Reading a nanobody interface on peptidase inhibitor I78

The binder covers a patch of the target where loops, some rich in proline and some acidic, run beside strands bearing tryptophan, tyrosine and methionine. The target is peptidase inhibitor I78 from Alphaproteobacteria, possibly just one domain of it, and the binder is a nanobody. Every structure and binding outcome here comes from computation rather than experiment.

Target sequence: MRILTLGLMAVPLAACATTPAPDTPADQPPPMAGACNADAAQSHVGSTVSAAIGATIQKESGARSLRWGPPNSAWTMDYREDRVNVRYDDEMKITEITCG

Starting nanobody: EVQLVESGGGLVQPGGSLRLSCVGSGRTFSDYNMGWYRQAPGQEPEFLARIFLDGSTKYADSVKGRFTISRDLAKSTVYLQMDYLKPEDTAVYYCNARHPDLPDFAWGQGTQVTVSS

This is the structural model for those sequences.
Amino acid sequence: MRILTLGLMAVPLAACATTPAPDTPADQPPPMAGACNADAAQSHVGSTVSAAIGATIQKESGARSLRWGPPNSAWTMDYREDRVNVRYDDEMKITEITCG
Amino acid sequence: EVQLVESGGGLVQPGGSLRLSCVGSGRTFSDYNMGWYRQAPGQEPEFLARIFLDGSTKYADSVKGRFTISRDLAKSTVYLQMDYLKPEDTAVYYCNARHPDLPDFAWGQGTQVTVSS
Repeated sequence: MRILTLGLMAVPLAACATTPAPDTPADQPPPMAGACNADAAQSHVGSTVSAAIGATIQKESGARSLRWGPPNSAWTMDYREDRVNVRYDDEMKITEITCG
Repeated sequence: EVQLVESGGGLVQPGGSLRLSCVGSGRTFSDYNMGWYRQAPGQEPEFLARIFLDGSTKYADSVKGRFTISRDLAKSTVYLQMDYLKPEDTAVYYCNARHPDLPDFAWGQGTQVTVSS
């Protein structure tokens, strides 16, 4: 003697709505043209600043714009996903290449 | 934009001396930290000397005691006095202007220095 009564209710599922959810979060947005990849340009750290090397860094990173950072200068706190930032020291050597 | 023109390069014997000049035009010359670099063929540019806005100087170890940077603000000119020249000093010498706070810099066209007997 031991009988459990499990009531199984069949719930009829409403027909599927084919309307897409209007606010579905994107799992992975597509890569944007001009998105910055600083890792692709890291070989230029230690190089001497020039207009030509700036153009190379911008191209290799895929950024739409480049921002130079003089020694001890502060950048604005804005973030740009399509901008490569290139900092240099008093000897005109590139010290850091980042995106933002 | 500042524009820079170097002069004073040439052929000199080992142990000799040269004075390079760099004349600036355009923006106010006194707003820039002025410097000298050199580049031998197939080599990376080498920092040599800089004179800062306050008149203080910095030298690379390779030239300290032999090279002297100076400036004449009234003439918008920076100088590099090079003494006890060696064959290893053979290179194209470049003047550089670097603004301390702005992303504003310039390079000259270069002047050839050849140290040979």

Numbering is sequential along each chain, and all substitutions are in the binder. In the starting model, binder P103 and F105 in CDR3 lie against target W68, while binder R98 pairs with target D90 and binder K58 with target E91. Each trial modifies the best design so far and is compared with it.

Trial 1. Does binding survive N96R + P103Q intact?

Result: No, it is predicted to weaken sharply, and no reliable bound arrangement emerges. In CDR3, N96 only grazes target M92, while P103 rests on target W68 and P70. Either the large new charge or the loss of proline's ring could be responsible. The starting design stays.

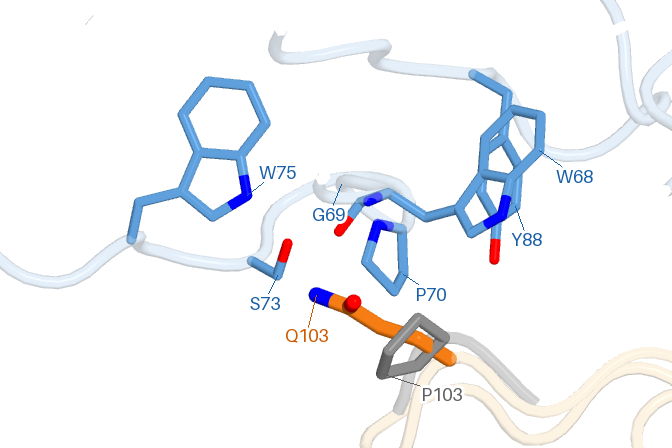
P103Q overlaid on the earlier pose near target W68, P70 and Y88, with the old side chain gray, the new one orange and target residues blue. Here and below, any dashes link polar atoms that lie close in one sampled model; the text counts only contacts that most of the models share.

Trial 2. Does M34L undermine what the best design so far does well?

Result: No, predicted binding keeps pace. Neither methionine nor leucine at this CDR1 position makes lasting contact with the target, which probably explains the indifference. The substitution is not kept.

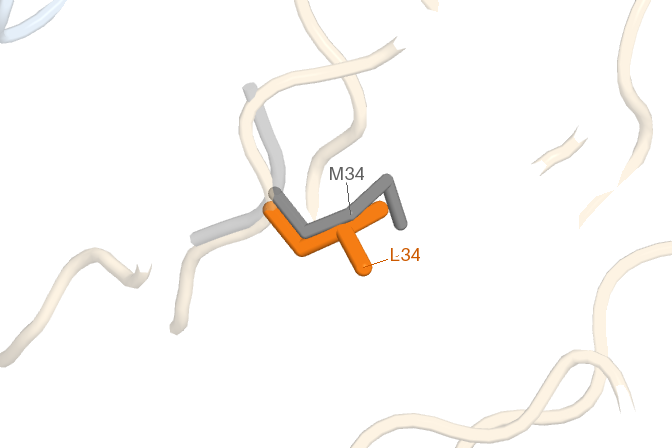
M34L, with no target residue close enough to be drawn.

Trial 3. How would you characterise the impact of L102A + P103L on the bound state?

Result: The modelled bound state is greatly destabilised, with no dependable placement. Binder L102 only brushes target P70 and Y88, so removing P103 from target W68 and P70 may matter more, though the two effects cannot be separated. Neither is kept.

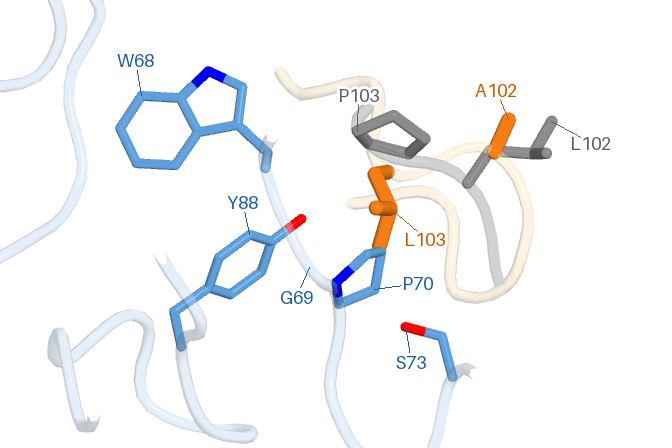
L102A + P103L overlaid on the earlier pose near target W68, P70 and Y88.

Trial 4. Does R98M weaken or strengthen the association with the target?

Result: It strengthens the predicted association and is carried forward. In CDR3, R98 forms a salt bridge with target D90 and lies against P71, Y88 and M92; methionine keeps the packing on P71.

Other contacts differ in the new model. Binder R50 and K58, both in CDR2, now form salt bridges with target D90, and K58 hydrogen-bonds to target N72. Binder P103 nestles against target V49, S50, W68 and Y88, and the backbone of binder L102 hydrogen-bonds to Y88. A neutral side chain may suit these largely nonpolar surroundings while leaving D90 to CDR2.

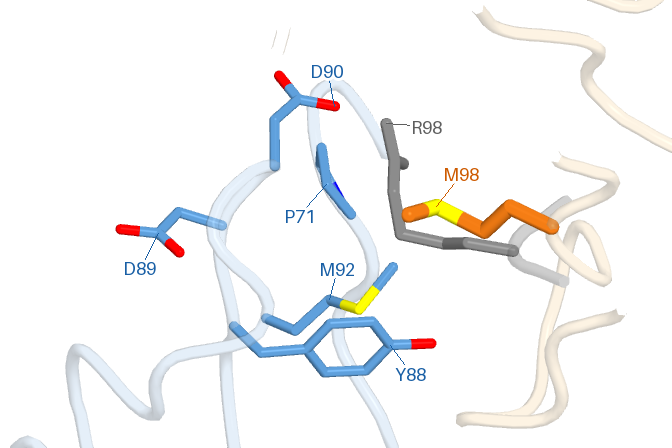
R98M beside target P71, Y88, D90 and M92.

Trial 5. Should F105L go into an affinity-maturation round?

Result: No; it seems to undermine predicted binding severely. The CDR3 phenylalanine covers target V49, Y88 and M92, whereas the leucine variant finds no convincing fit. Leucine is also hydrophobic, so the ring's size and flat shape probably matter.

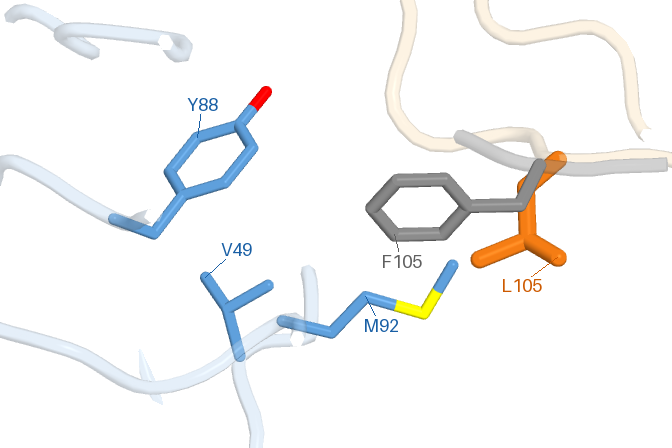
F105L overlaid on the earlier pose near target V49, Y88 and M92.

Trial 6. Does binding hold up under K58S + P103K?

Result: No, it weakens greatly in the prediction, leaving the binder's position uncertain. Serine lacks the reach and charge that link K58 to target N72 and D90, and lysine at 103 brings charge toward target V49, W68 and Y88. Either could hurt, and both are dropped.

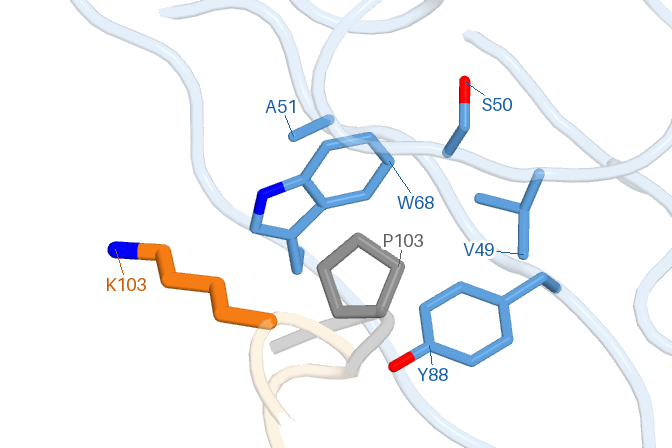
P103K overlaid on the earlier pose near target V49, S50, W68 and Y88.

Trial 7. Does N96R alone undercut the best design so far?

Result: Yes, predicted binding suffers badly and no trustworthy complex forms. The asparagine's faint contact with target M92 explains little, but there may be no room for a long, charged replacement. N96 stays.

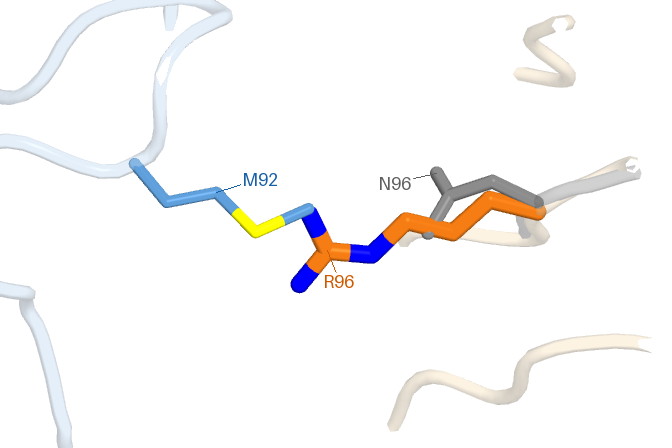
N96R overlaid on the earlier pose near target M92.

Trial 8. What does K58Q + L102G do to the bound state?

Result: The computed bound state is heavily destabilised, with no clear docking position. Glutamine cannot reproduce the salt bridge from K58 to target D90. Glycine may loosen the backbone at 102, which hydrogen-bonds to target Y88. The blame cannot be divided, and neither is kept.

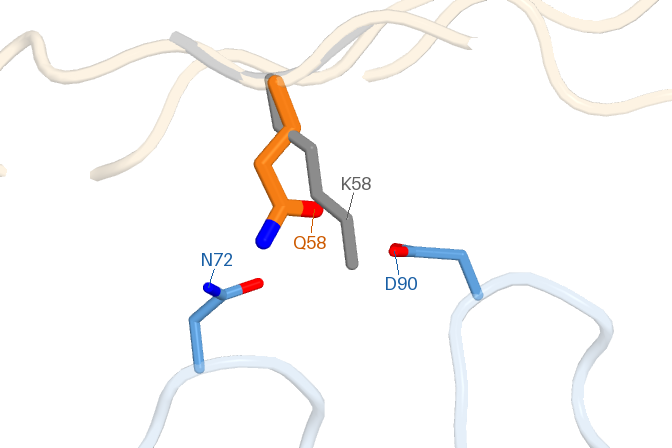
K58Q overlaid on the earlier pose near target N72 and D90.

Trial 9. Does R50S + P103K loosen or tighten the association?

Result: It loosens the predicted association greatly, and the binder has no well-defined seat. The pair removes both a charge partner for target D90 and the proline against target W68 and Y88, so the cost of R50S itself is unknown. Both are discarded.

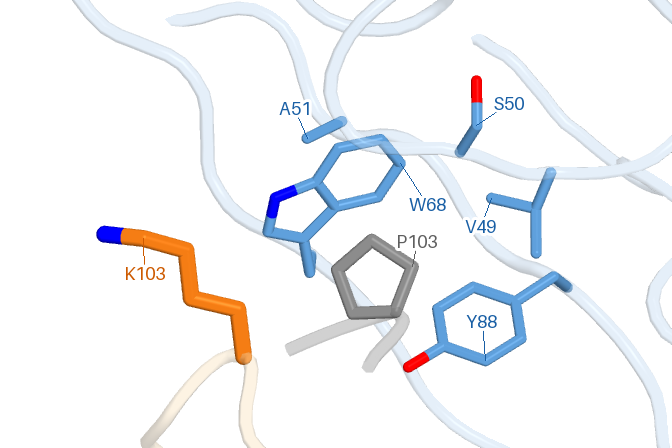
P103K overlaid on the earlier pose near target V49, W68 and Y88.

Trial 10. Should P103K by itself advance to affinity maturation?

Result: No; predicted binding falls steeply. Lysine still meets target W68 but loses proline's contacts with V49, S50 and Y88. A flexible, charged chain seems a poor replacement for a compact ring, and this alone could account for trials 6 and 9.

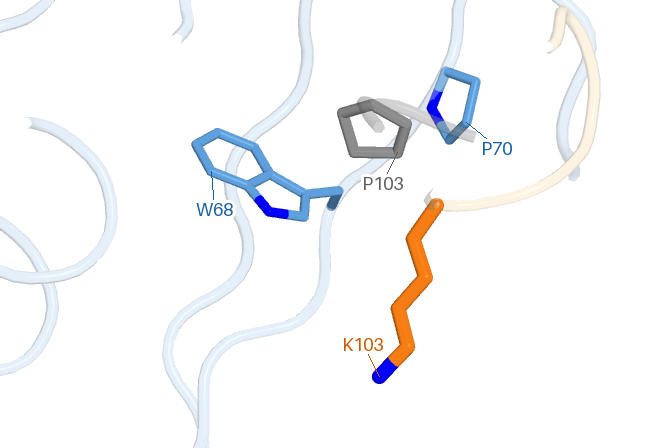
P103K near target W68 and P70, with the old binder overlaid on the new pose.

Trial 11. Does binding come through R50S + N96R intact?

Result: No, it is predicted to be much weaker, with no credible arrangement. Serine cannot keep the salt bridge from R50 to target D90, but N96R, near target M92, is damaging alone, so R50's contribution remains unresolved. Neither is kept.

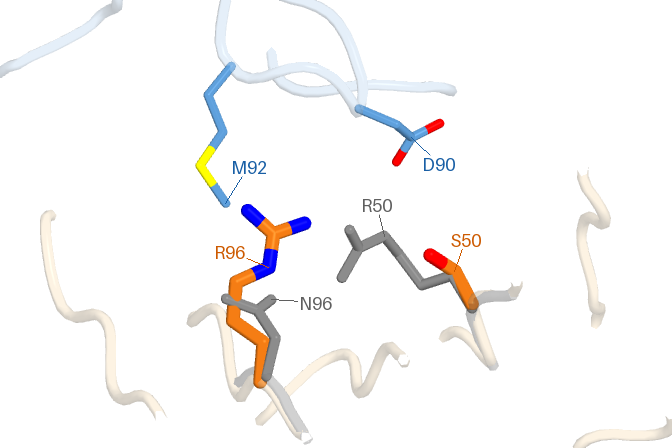
R50S + N96R overlaid on the earlier pose near target D90 and M92.

Trial 12. Does N96E erode what the best design so far achieves?

Result: Yes, predicted binding drops sharply and the binder again cannot be placed reliably. Both charges now fare badly beside target M92, suggesting that this site tolerates charge or extra length poorly. N96 stays.

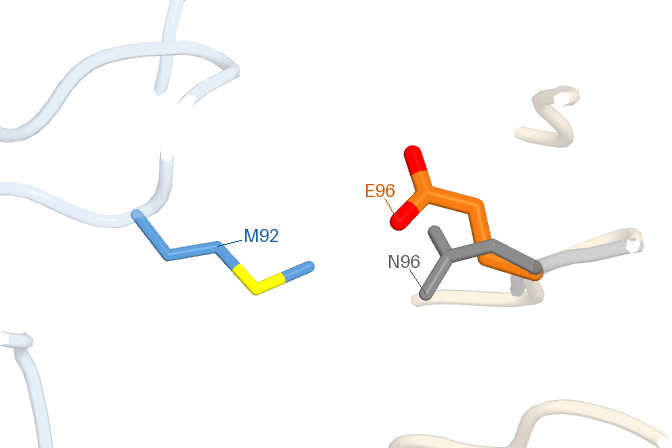
N96E overlaid on the earlier pose near target M92.

Trial 13. How does D101T + L102Y affect the bound state?

Result: The modelled bound state is stabilised, and both CDR3 substitutions are carried forward. Tyrosine keeps the backbone hydrogen bond to target Y88 and adds packing against target W68. Threonine, like aspartate, only skims target W68, P70 and Y88. The added aromatic contact is a plausible cause, but removing a negative charge could also help.

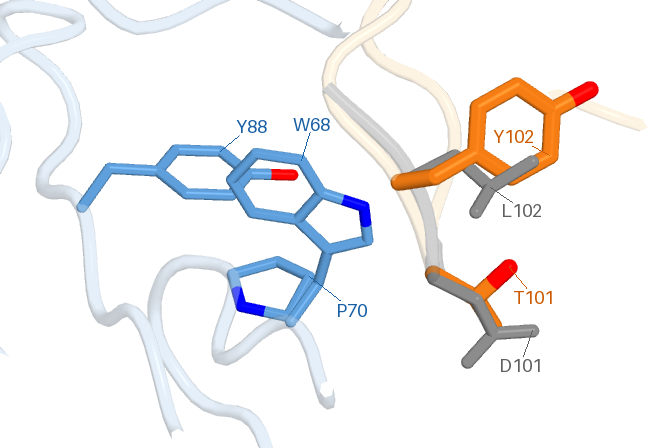
D101T + L102Y beside target W68, P70 and Y88.

Trial 14. Does K58S + T101I weaken or strengthen the association?

Result: It greatly weakens the predicted association. Serine loses the hydrogen bond to target N72 and the salt bridge to D90, which it now scarcely reaches. Isoleucine remains as peripheral as threonine, and binder Y102 slips off target W68. The contacts point toward K58S without isolating it. Both are dropped.

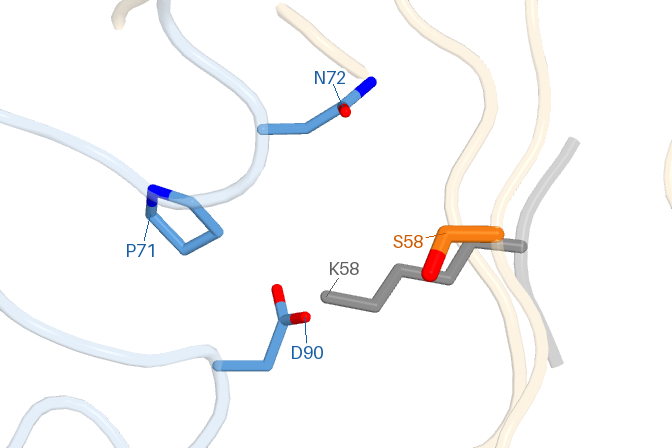
K58S beside target P71, N72 and D90.

Trial 15. Does F105W belong in an affinity-maturation round?

Result: No; it seems to reduce predicted binding drastically. Tryptophan retains contact with target V49 and M92 but loses Y88. With smaller leucine also faring poorly, this site appears to favor phenylalanine's particular shape.

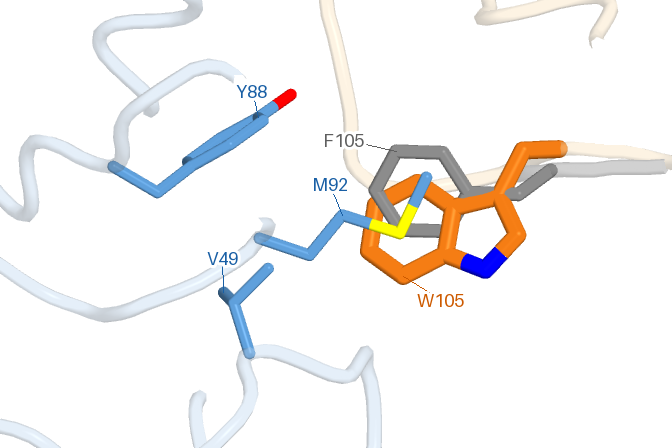
F105W beside target V49, Y88 and M92.

Trial 16. Does binding survive Y102L + P103N?

Result: No, it weakens greatly in the model, and the binder shifts. Leucine at 102 loses the packing on target W68 and the backbone bond to Y88, while asparagine at 103 retains only W68. Binder F52 and K58 lose their hold on target N72. Target Y88 exchanges binder F105 for M98, and F105 reaches target S50, apparently without compensating. Neither substitution is kept.

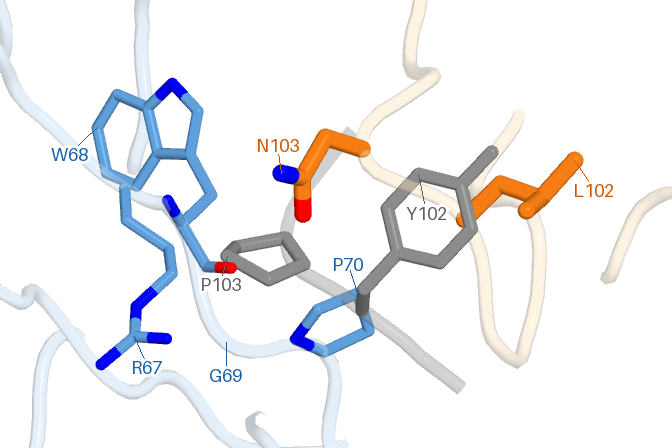
Y102L + P103N near target W68 and P70, with the old binder overlaid on the new pose.

Trial 17. Does P103L undermine the best design so far?

Result: Yes, predicted binding is plainly weaker, though less drastically than with lysine here. Leucine keeps proline's contacts and adds target A51, while binder Y37 and M98 gain packing on target D90 and Y88, respectively. However, binder Y102 loses its grip on target W68 and Y88, and K58 its bond to target N72. Proline probably shapes the loop as well as filling space, and it stays.

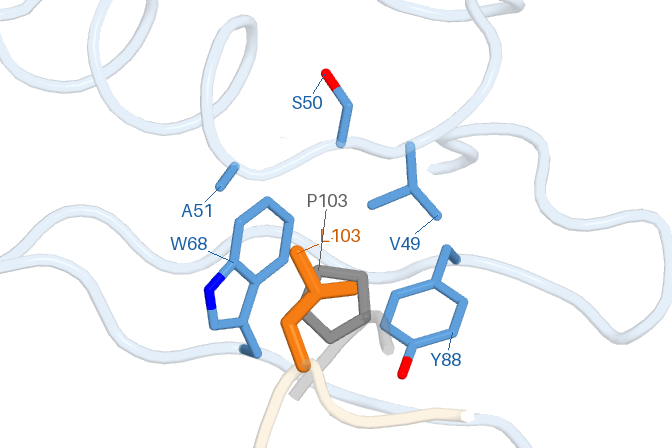
P103L beside target V49, S50, A51, W68 and Y88.

The best design overall is that of trial 13, carrying R98M + D101T + L102Y. Its interface is modelled with confidence, and its predicted binding is far better than the starting nanobody's.

Final nanobody: EVQLVESGGGLVQPGGSLRLSCVGSGRTFSDYNMGWYRQAPGQEPEFLARIFLDGSTKYADSVKGRFTISRDLAKSTVYLQMDYLKPEDTAVYYCNAMHPTYPDFAWGQGTQVTVSS

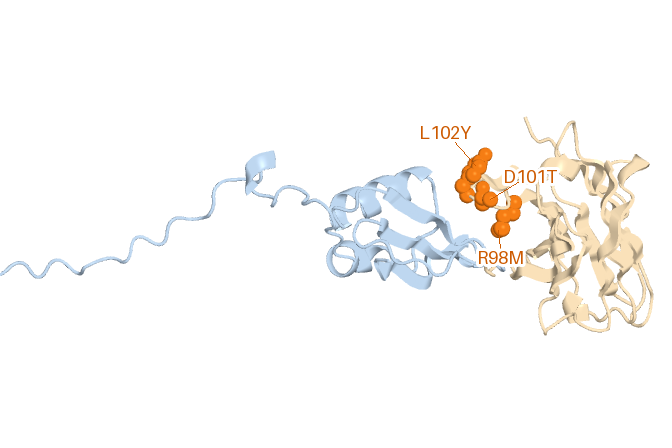
The whole final complex, with the target pale blue, the binder pale orange and side chains that differ from the start as orange spheres.

For this target, the predictions favor a closely fitted, largely nonpolar CDR3. Binder P103 supplies a compact, rigid ring against target V49, S50, W68 and Y88, and F105 a phenyl ring over V49, Y88 and M92. Neutral M98 suits target P71 and M92 better than arginine does. Aromatic Y102 on target W68 is favored together with T101.

Alongside, the models favor keeping binder R50 and K58 as positive partners for target D90, although neither is tested alone. Binder K58 and F52 also engage target N72, while framework Y37 and F47 meet target D90 and framework W107 covers target M92. The predictions argue against long, charged side chains at binder position 96, against shrinking or enlarging F105, and against replacing P103, even with a residue that touches more of the target.